Minibinder mutations against ribosomal protein eL18

The surface covered by the starting binder ran along the target's C-terminal strand and the loop before it, and spread onto neighbouring helices rich in lysine and arginine. The target was large ribosomal subunit protein eL18 from a Candidatus Bathyarchaeota archaeon, possibly a single domain of it, and the binder had 93 residues. All structures and outcomes here were computed, and none was tested by experiment.

Target sequence: MKLGKSNPILIETIKILRNTAKSRKKRVWDAIANKLEKPGDIRIVNVSKLDKYLNDGDIAVVPGKVLGGGSISKRVTVAALAFSAKAKSKIESAGGRCISLRKLIEENPDGSYVKIIG

Starting binder: DEDLDGDWVEIEVFPDPNKADKEQFARAMRSLRNIRKHLGDGVRHKFFLYKGDDDDDDVEEIELDLDPKKMSRAEMEAKVEAAEARIEALEAQ

This is the structural model for those sequences.
Amino acid sequence: MKLGKSNPILIETIKILRNTAKSRKKRVWDAIANKLEKPGDIRIVNVSKLDKYLNDGDIAVVPGKVLGGGSISKRVTVAALAFSAKAKSKIESAGGRCISLRKLIEENPDGSYVKIIG
Amino acid sequence: DEDLDGDWVEIEVFPDPNKADKEQFARAMRSLRNIRKHLGDGVRHKFFLYKGDDDDDDVEEIELDLDPKKMSRAEMEAKVEAAEARIEALEAQ
Repeated sequence: MKLGKSNPILIETIKILRNTAKSRKKRVWDAIANKLEKPGDIRIVNVSKLDKYLNDGDIAVVPGKVLGGGSISKRVTVAALAFSAKAKSKIESAGGRCISLRKLIEENPDGSYVKIIG
Repeated sequence: DEDLDGDWVEIEVFPDPNKADKEQFARAMRSLRNIRKHLGDGVRHKFFLYKGDDDDDDVEEIELDLDPKKMSRAEMEAKVEAAEARIEALEAQ
């Protein structure tokens, strides 16, 4: 799946991240925006990499798409641009949540203990 | 839409700057434990740790760039140990 630089959803997401970083003075939102602004195809992360590097209760951001390769047993909240149906099913079956980047900002505007993977 | 996973991952961990407390160090050590379990995968991992109180605008950045194609397992373990020691030193400040 490809999201170009002119994609309006991506552009709006980057603007929200930049505005939040400025208003909250939290560099995490700028770090996410920087990764989304990089040219080329969006990042792709399988649930198995989330399982390897996250712990129960962690909040993770994937600046791209999450795919369902492998397995995940850790209960985590994952925010991303997109999730495949398999990824969403596996994360939710482990007790976790799949949310949008906007929803993450709404729930955790200060970016406390956010882990960026990808 | 199955597994198009690369053999490389970048991880950045951001603590709560309004709570420059011991929790950030515990989380960083837990992340290093996960890295130790998967040294063969290659990883770039960056920690941001706040020095002092919540009004401190300085952060310590600790970066681990572990590439099993460029370094031995012993070298990767040494880098993880150095990061652990650095985190412990910051906690003791």

Each mutant was made from the running best, initially the starting binder, and compared with it.

Mutant 1. Binder Asp16 to Asn ranked about the same. This loop residue still lay against target Ser112 and Tyr113, but lost its hydrogen bond to Ser112. Neither that bond nor the negative charge seemed essential, and the running best was unchanged.

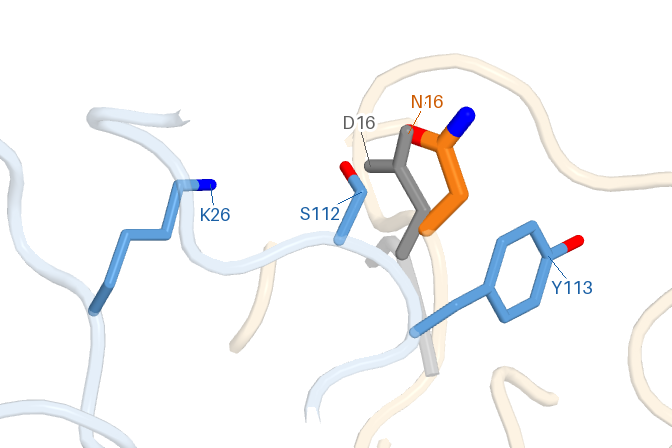
Asp16 to Asn near target Lys26, Ser112 and Tyr113, with the old side chain gray, the new one orange and target residues blue. These views use one predicted model apiece and draw its polar contacts as dashes; the text counts only contacts that most of the models share.

Mutant 2. Arg30 to His, in the binder's first helix, had a neutral predicted effect and was not kept. Arginine had rested on target Asn55, which the shorter histidine only grazed. Binder Asp5 also lost its packing on target Asn46 and its salt bridge to Lys49, at no evident cost.

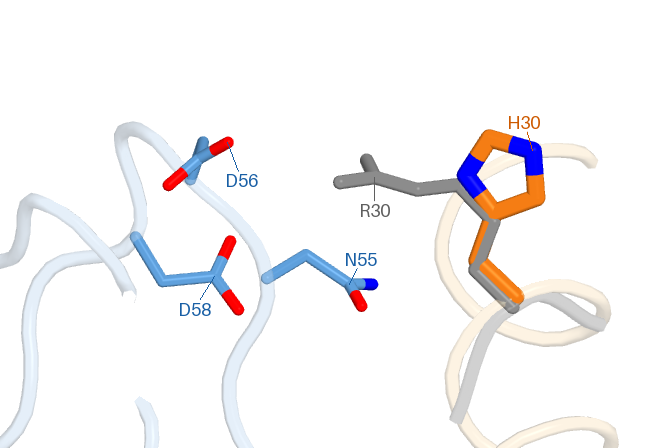
Arg30 to His beside target Asn55, Asp56 and Asp58.

Mutant 3. Met76 to Arg, in the binder's second helix, ranked higher and became the running best. Neither side chain made lasting contact with the target, although binder Ile35 now packed against target Tyr53. The effect may have been indirect, and the contacts did not explain it.

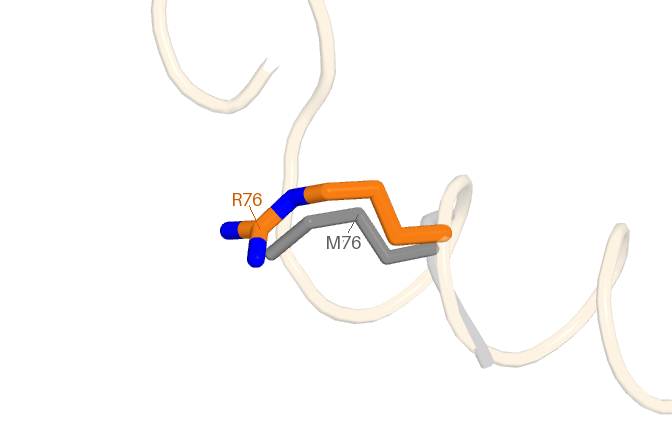
Met76 to Arg, with no target residue near enough to draw.

Mutant 4. Binder Arg27 to Gln left the ranking level and was set aside. Glutamine kept this first-helix position against target Tyr113 but gave up the salt bridge to Asp58. Other contacts came and went, including new packing of binder Val9 on target Ile117, so the bridge was either minor or compensated for.

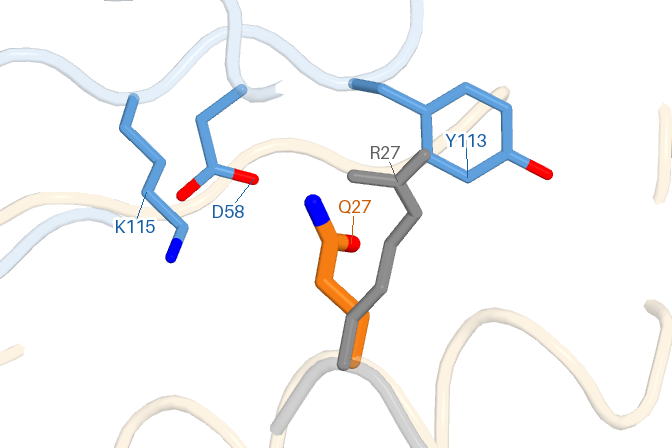
Binder Arg27 to Gln among target Asp58, Tyr113 and Lys115.

Mutant 5. Glu10 to Met, in the binder's first strand, underperformed in silico and was dropped. Glutamate had formed salt bridges with target Lys35 and Arg43 and paired its backbone with Gly118. With methionine the binder shifted, and position 10 paired with and packed on target Ile116 instead. The acid probably helped to hold the strand in register.

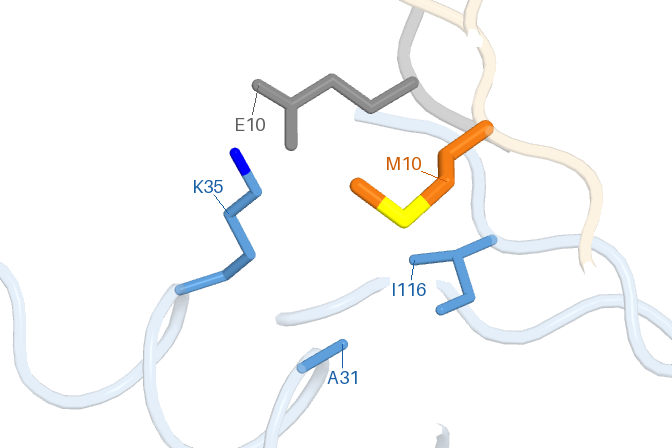
Glu10 to Met near target Ala31, Lys35 and Ile116, with the two binders superimposed.

Mutant 6. Binder Glu10 to Asp performed on a par with the running best, which stayed. The shorter acid lost target Arg43 but kept the Lys35 salt bridge and the backbone bond to Gly118. Nearby, binder Pro15 traded packing on target Tyr113 for a backbone hydrogen bond. Charge appeared to matter more than length at position 10.

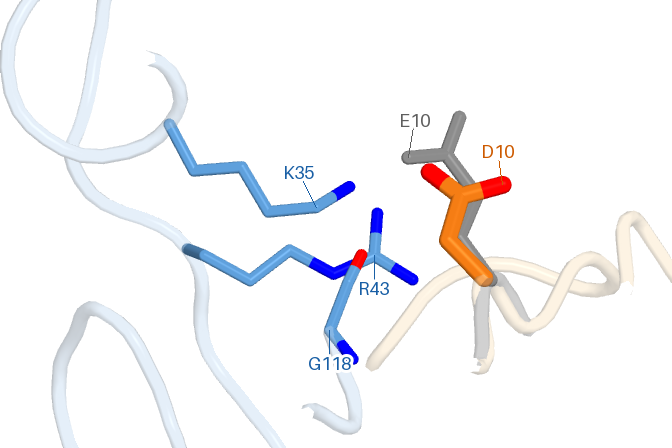
Glu10 to Asp with target Lys35, Arg43 and Gly118.

Mutant 7. For Phe14 to Leu, in the binder's first strand, the predicted effect was negative, and phenylalanine was retained. Its ring had packed against target Arg27, Val28, Ala31 and Ile116, while its backbone bonded to Tyr113 and Val114. Leucine held none of these contacts steadily, suggesting that a smaller, branched side chain could not fill the site.

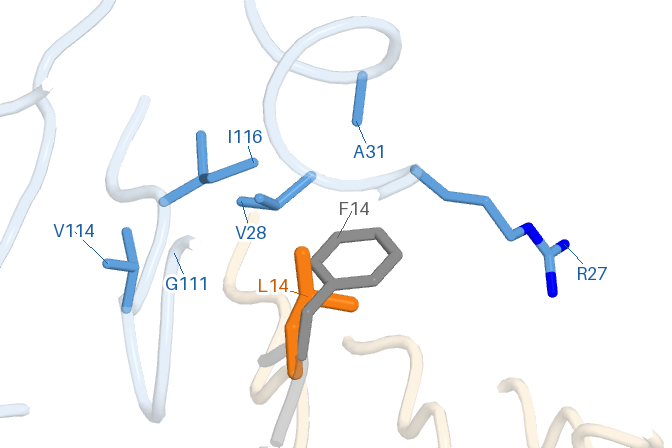
Phe14 to Leu among target Arg27, Val28, Ala31, Val114 and Ile116.

Mutant 8. Binder Phe14 to Met ranked lower and was discarded. Methionine preserved the backbone bonds to target Tyr113 and Val114, but its side chain packed only on Val28. A flexible hydrophobic chain seemed a poor substitute for a broad, flat ring.

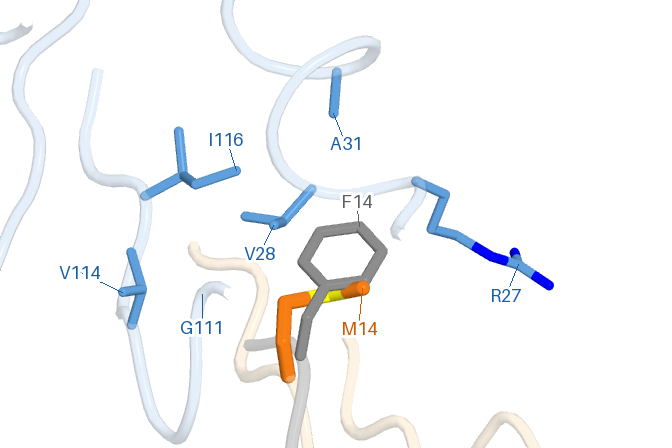
Phe14 to Met among target Arg27, Val28, Ala31, Val114 and Ile116.

Mutant 9. Pro15 to Gly, just after the binder's first strand, ranked far higher and was carried forward with Arg76. Proline had packed on target Tyr113, whereas glycine made a backbone hydrogen bond to it. Binder Val9, Glu12 and Pro17 gained contacts with target Ile117, Lys35 and Lys26, respectively. Glycine's flexibility may have let strand and loop settle against the target. The new bond alone was unlikely to explain the gain, since proline had also made one in mutant 6.

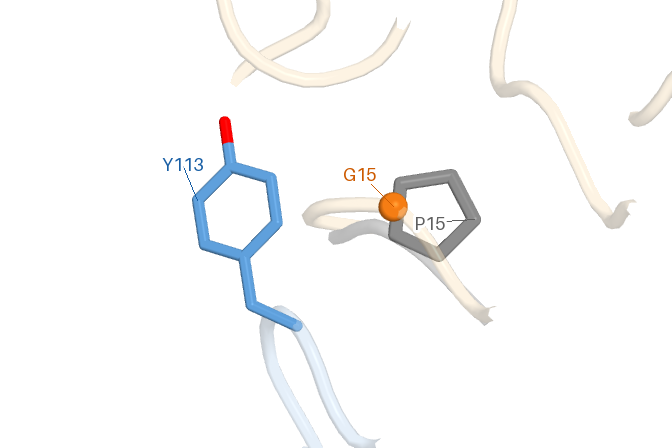
Pro15 to Gly next to target Tyr113.

Mutant 10. Asp1 to Glu, at the binder's N-terminus, made no appreciable difference to the ranking and was not adopted. Aspartate had touched target Leu67, while glutamate found no stable partner. That terminal contact apparently contributed little.

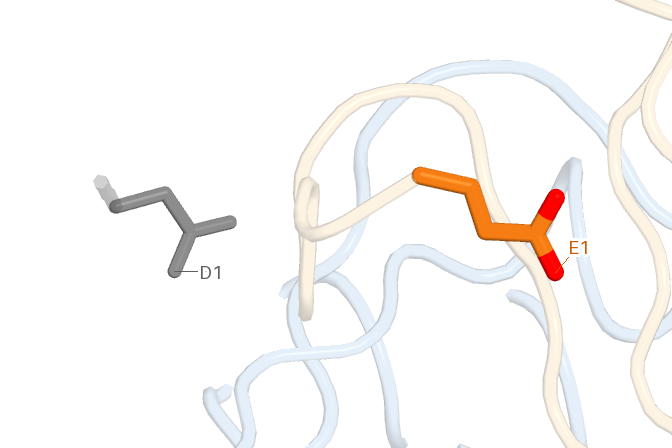
Asp1 to Glu in superimposed binders, with no target residue near enough to draw.

Mutant 11. Binder Glu10 to Met, now alongside Gly15, had a strongly negative predicted effect and was rejected. The binder could no longer be placed reliably on the target, so no new contacts could be read. The result again suggested that the basic patch of target Lys35 and Arg43 needed an acidic partner.

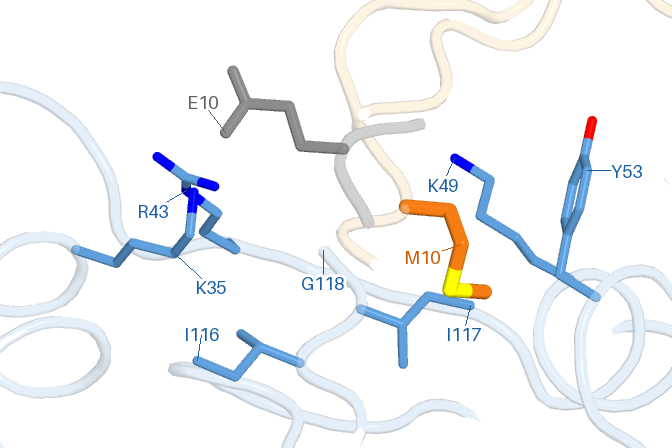
Glu10 to Met, overlaid on the running best, with target Lys35, Arg43, Ile116, Ile117 and Gly118.

Mutant 12. Val13 to Glu, in the binder's first strand, outperformed the running best in silico and replaced it. Both side chains packed on target Lys115. Binder Ser31 regained a hydrogen bond to that lysine, Ile11 moved from it to target Ile117, and binder Glu12 lost its bridge to target Lys35. An acid plausibly suited the positive charge of Lys115, although no salt bridge to it was seen.

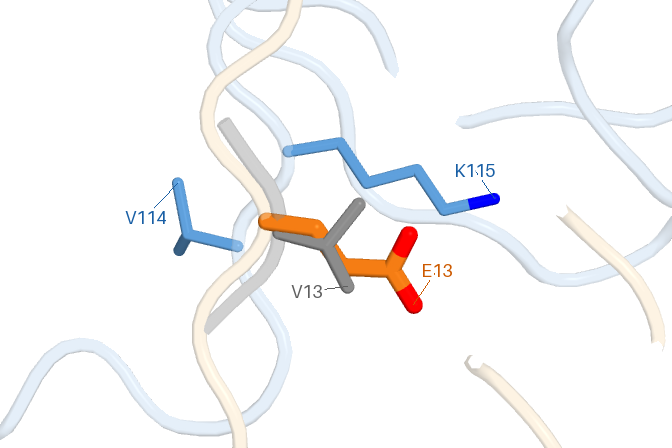
Val13 to Glu beside target Val114 and Lys115.

Mutant 13. Binder Asp16 to Asn, repeated on the new running best, ranked level with it and was not kept. This time asparagine retained the hydrogen bond to target Ser112 and the packing on Tyr113, losing only the packing on Ser112. Either small polar residue seemed adequate.

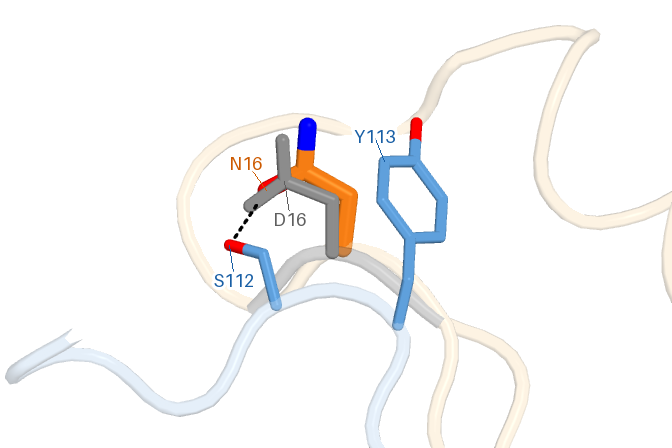
Asp16 to Asn with target Ser112 and Tyr113.

Mutant 14. Binder Phe14 to Met, in the design carrying Glu13 and Gly15, underperformed in silico, so the running best stood. Methionine kept the backbone bonds and touched target Val28 and Val114, but lost Arg27 and Ile116. New contacts from binder Gln24 to target Tyr113 evidently did not make up for the ring.

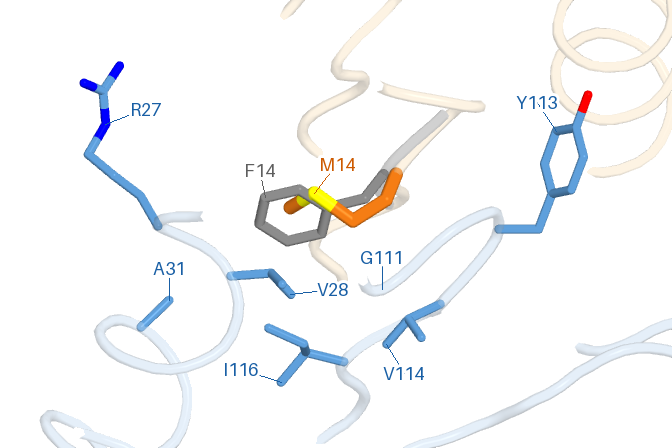
Phe14 to Met with target Arg27, Val28, Tyr113, Val114 and Ile116.

Mutant 15. The predicted effect of Glu2 to Thr, in the binder's N-terminal loop, was neutral, and glutamate stayed. It had only brushed target Asn46 and Leu67, while threonine formed a hydrogen bond from its backbone to Asn46. An extra bond on a probably mobile tail seemed to count for little.

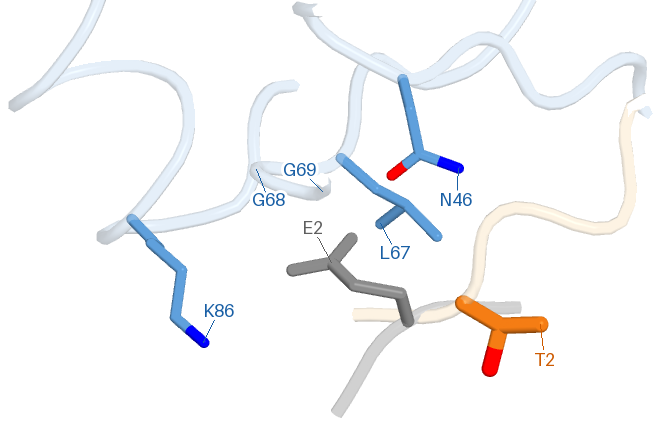
Glu2 to Thr near target Asn46, Leu67 and Lys86.

Mutant 16. His38 to Trp, in the loop after the binder's first helix, ranked neither higher nor lower and was left out. Tryptophan kept the packing on target Lys52, hydrogen-bonded to its backbone and reached Tyr53. Binder Val43 lost its own contact with that tyrosine, so the larger ring may simply have exchanged one contact for another.

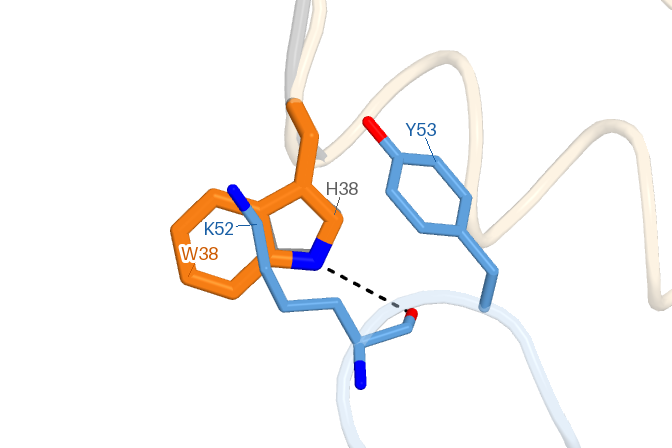
His38 to Trp against target Lys52 and Tyr53.

Mutant 17. Binder Phe14 to Tyr matched the running best in silico without displacing it. Tyrosine reproduced the packing on target Arg27, Val28 and Ile116 and the backbone bonds, and binder Glu12 recovered its bridge to target Lys35. Set against leucine and methionine, this pointed to the aromatic ring as the important feature.

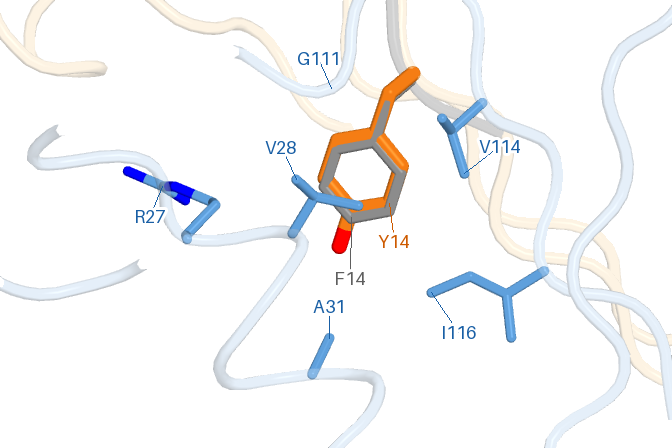
Phe14 to Tyr among target Arg27, Val28, Val114 and Ile116.

Mutant 18. Binder Glu13 to Ile ranked far lower and was dropped. Isoleucine still packed on target Lys115, but binder Val9 lost target Ile117 and binder Glu61 lost its salt bridge to target Arg27. As with valine, a branched hydrophobic residue seemed to suit the lysine less well than an acid, though the contacts did not fully account for so large a fall.

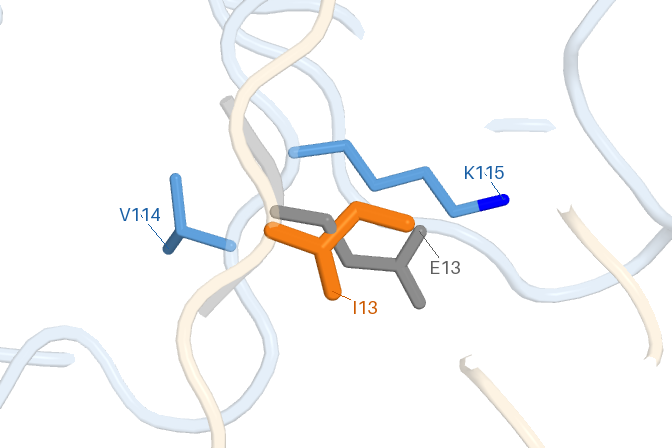
Glu13 to Ile beside target Val114 and Lys115.

The best design overall was mutant 12, which combined Val13 to Glu, Pro15 to Gly and Met76 to Arg. It ranked far higher than the starting binder, and its interface was predicted with confidence.

Final binder: DEDLDGDWVEIEEFGDPNKADKEQFARAMRSLRNIRKHLGDGVRHKFFLYKGDDDDDDVEEIELDLDPKKMSRAEREAKVEAAEARIEALEAQ

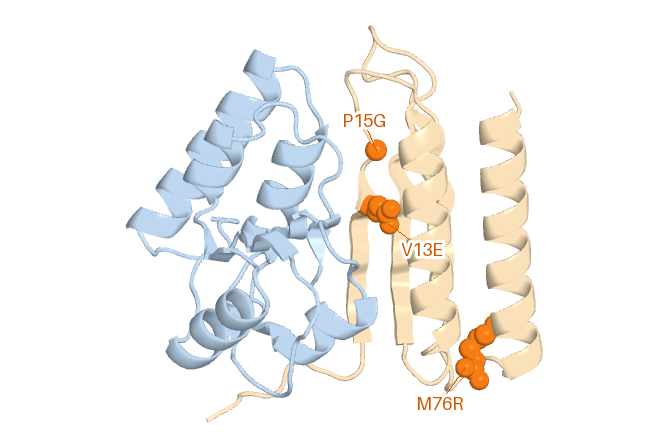
The final complex, with the target pale blue, the binder pale orange and the side chains changed from the start as orange spheres.

The predictions favored a binder whose first strand and following loop paired with the target backbone between Tyr113 and Gly118. Along that stretch they favored an acid at position 10 facing target Lys35 and Arg43, glutamate at 13 beside Lys115, an aromatic ring at 14 against Arg27, Val28 and Ile116, and glycine at 15 next to Tyr113. Binder Val9 and Ile11 covered target Tyr53 and Ile117 but were never varied, and Arg76 was favored for no visible reason. The substitutions tried at binder positions 1, 2, 16, 27, 30 and 38 changed little. The choices to avoid, according to the predictions, were methionine at 10, valine or isoleucine at 13, leucine or methionine at 14, and proline at 15.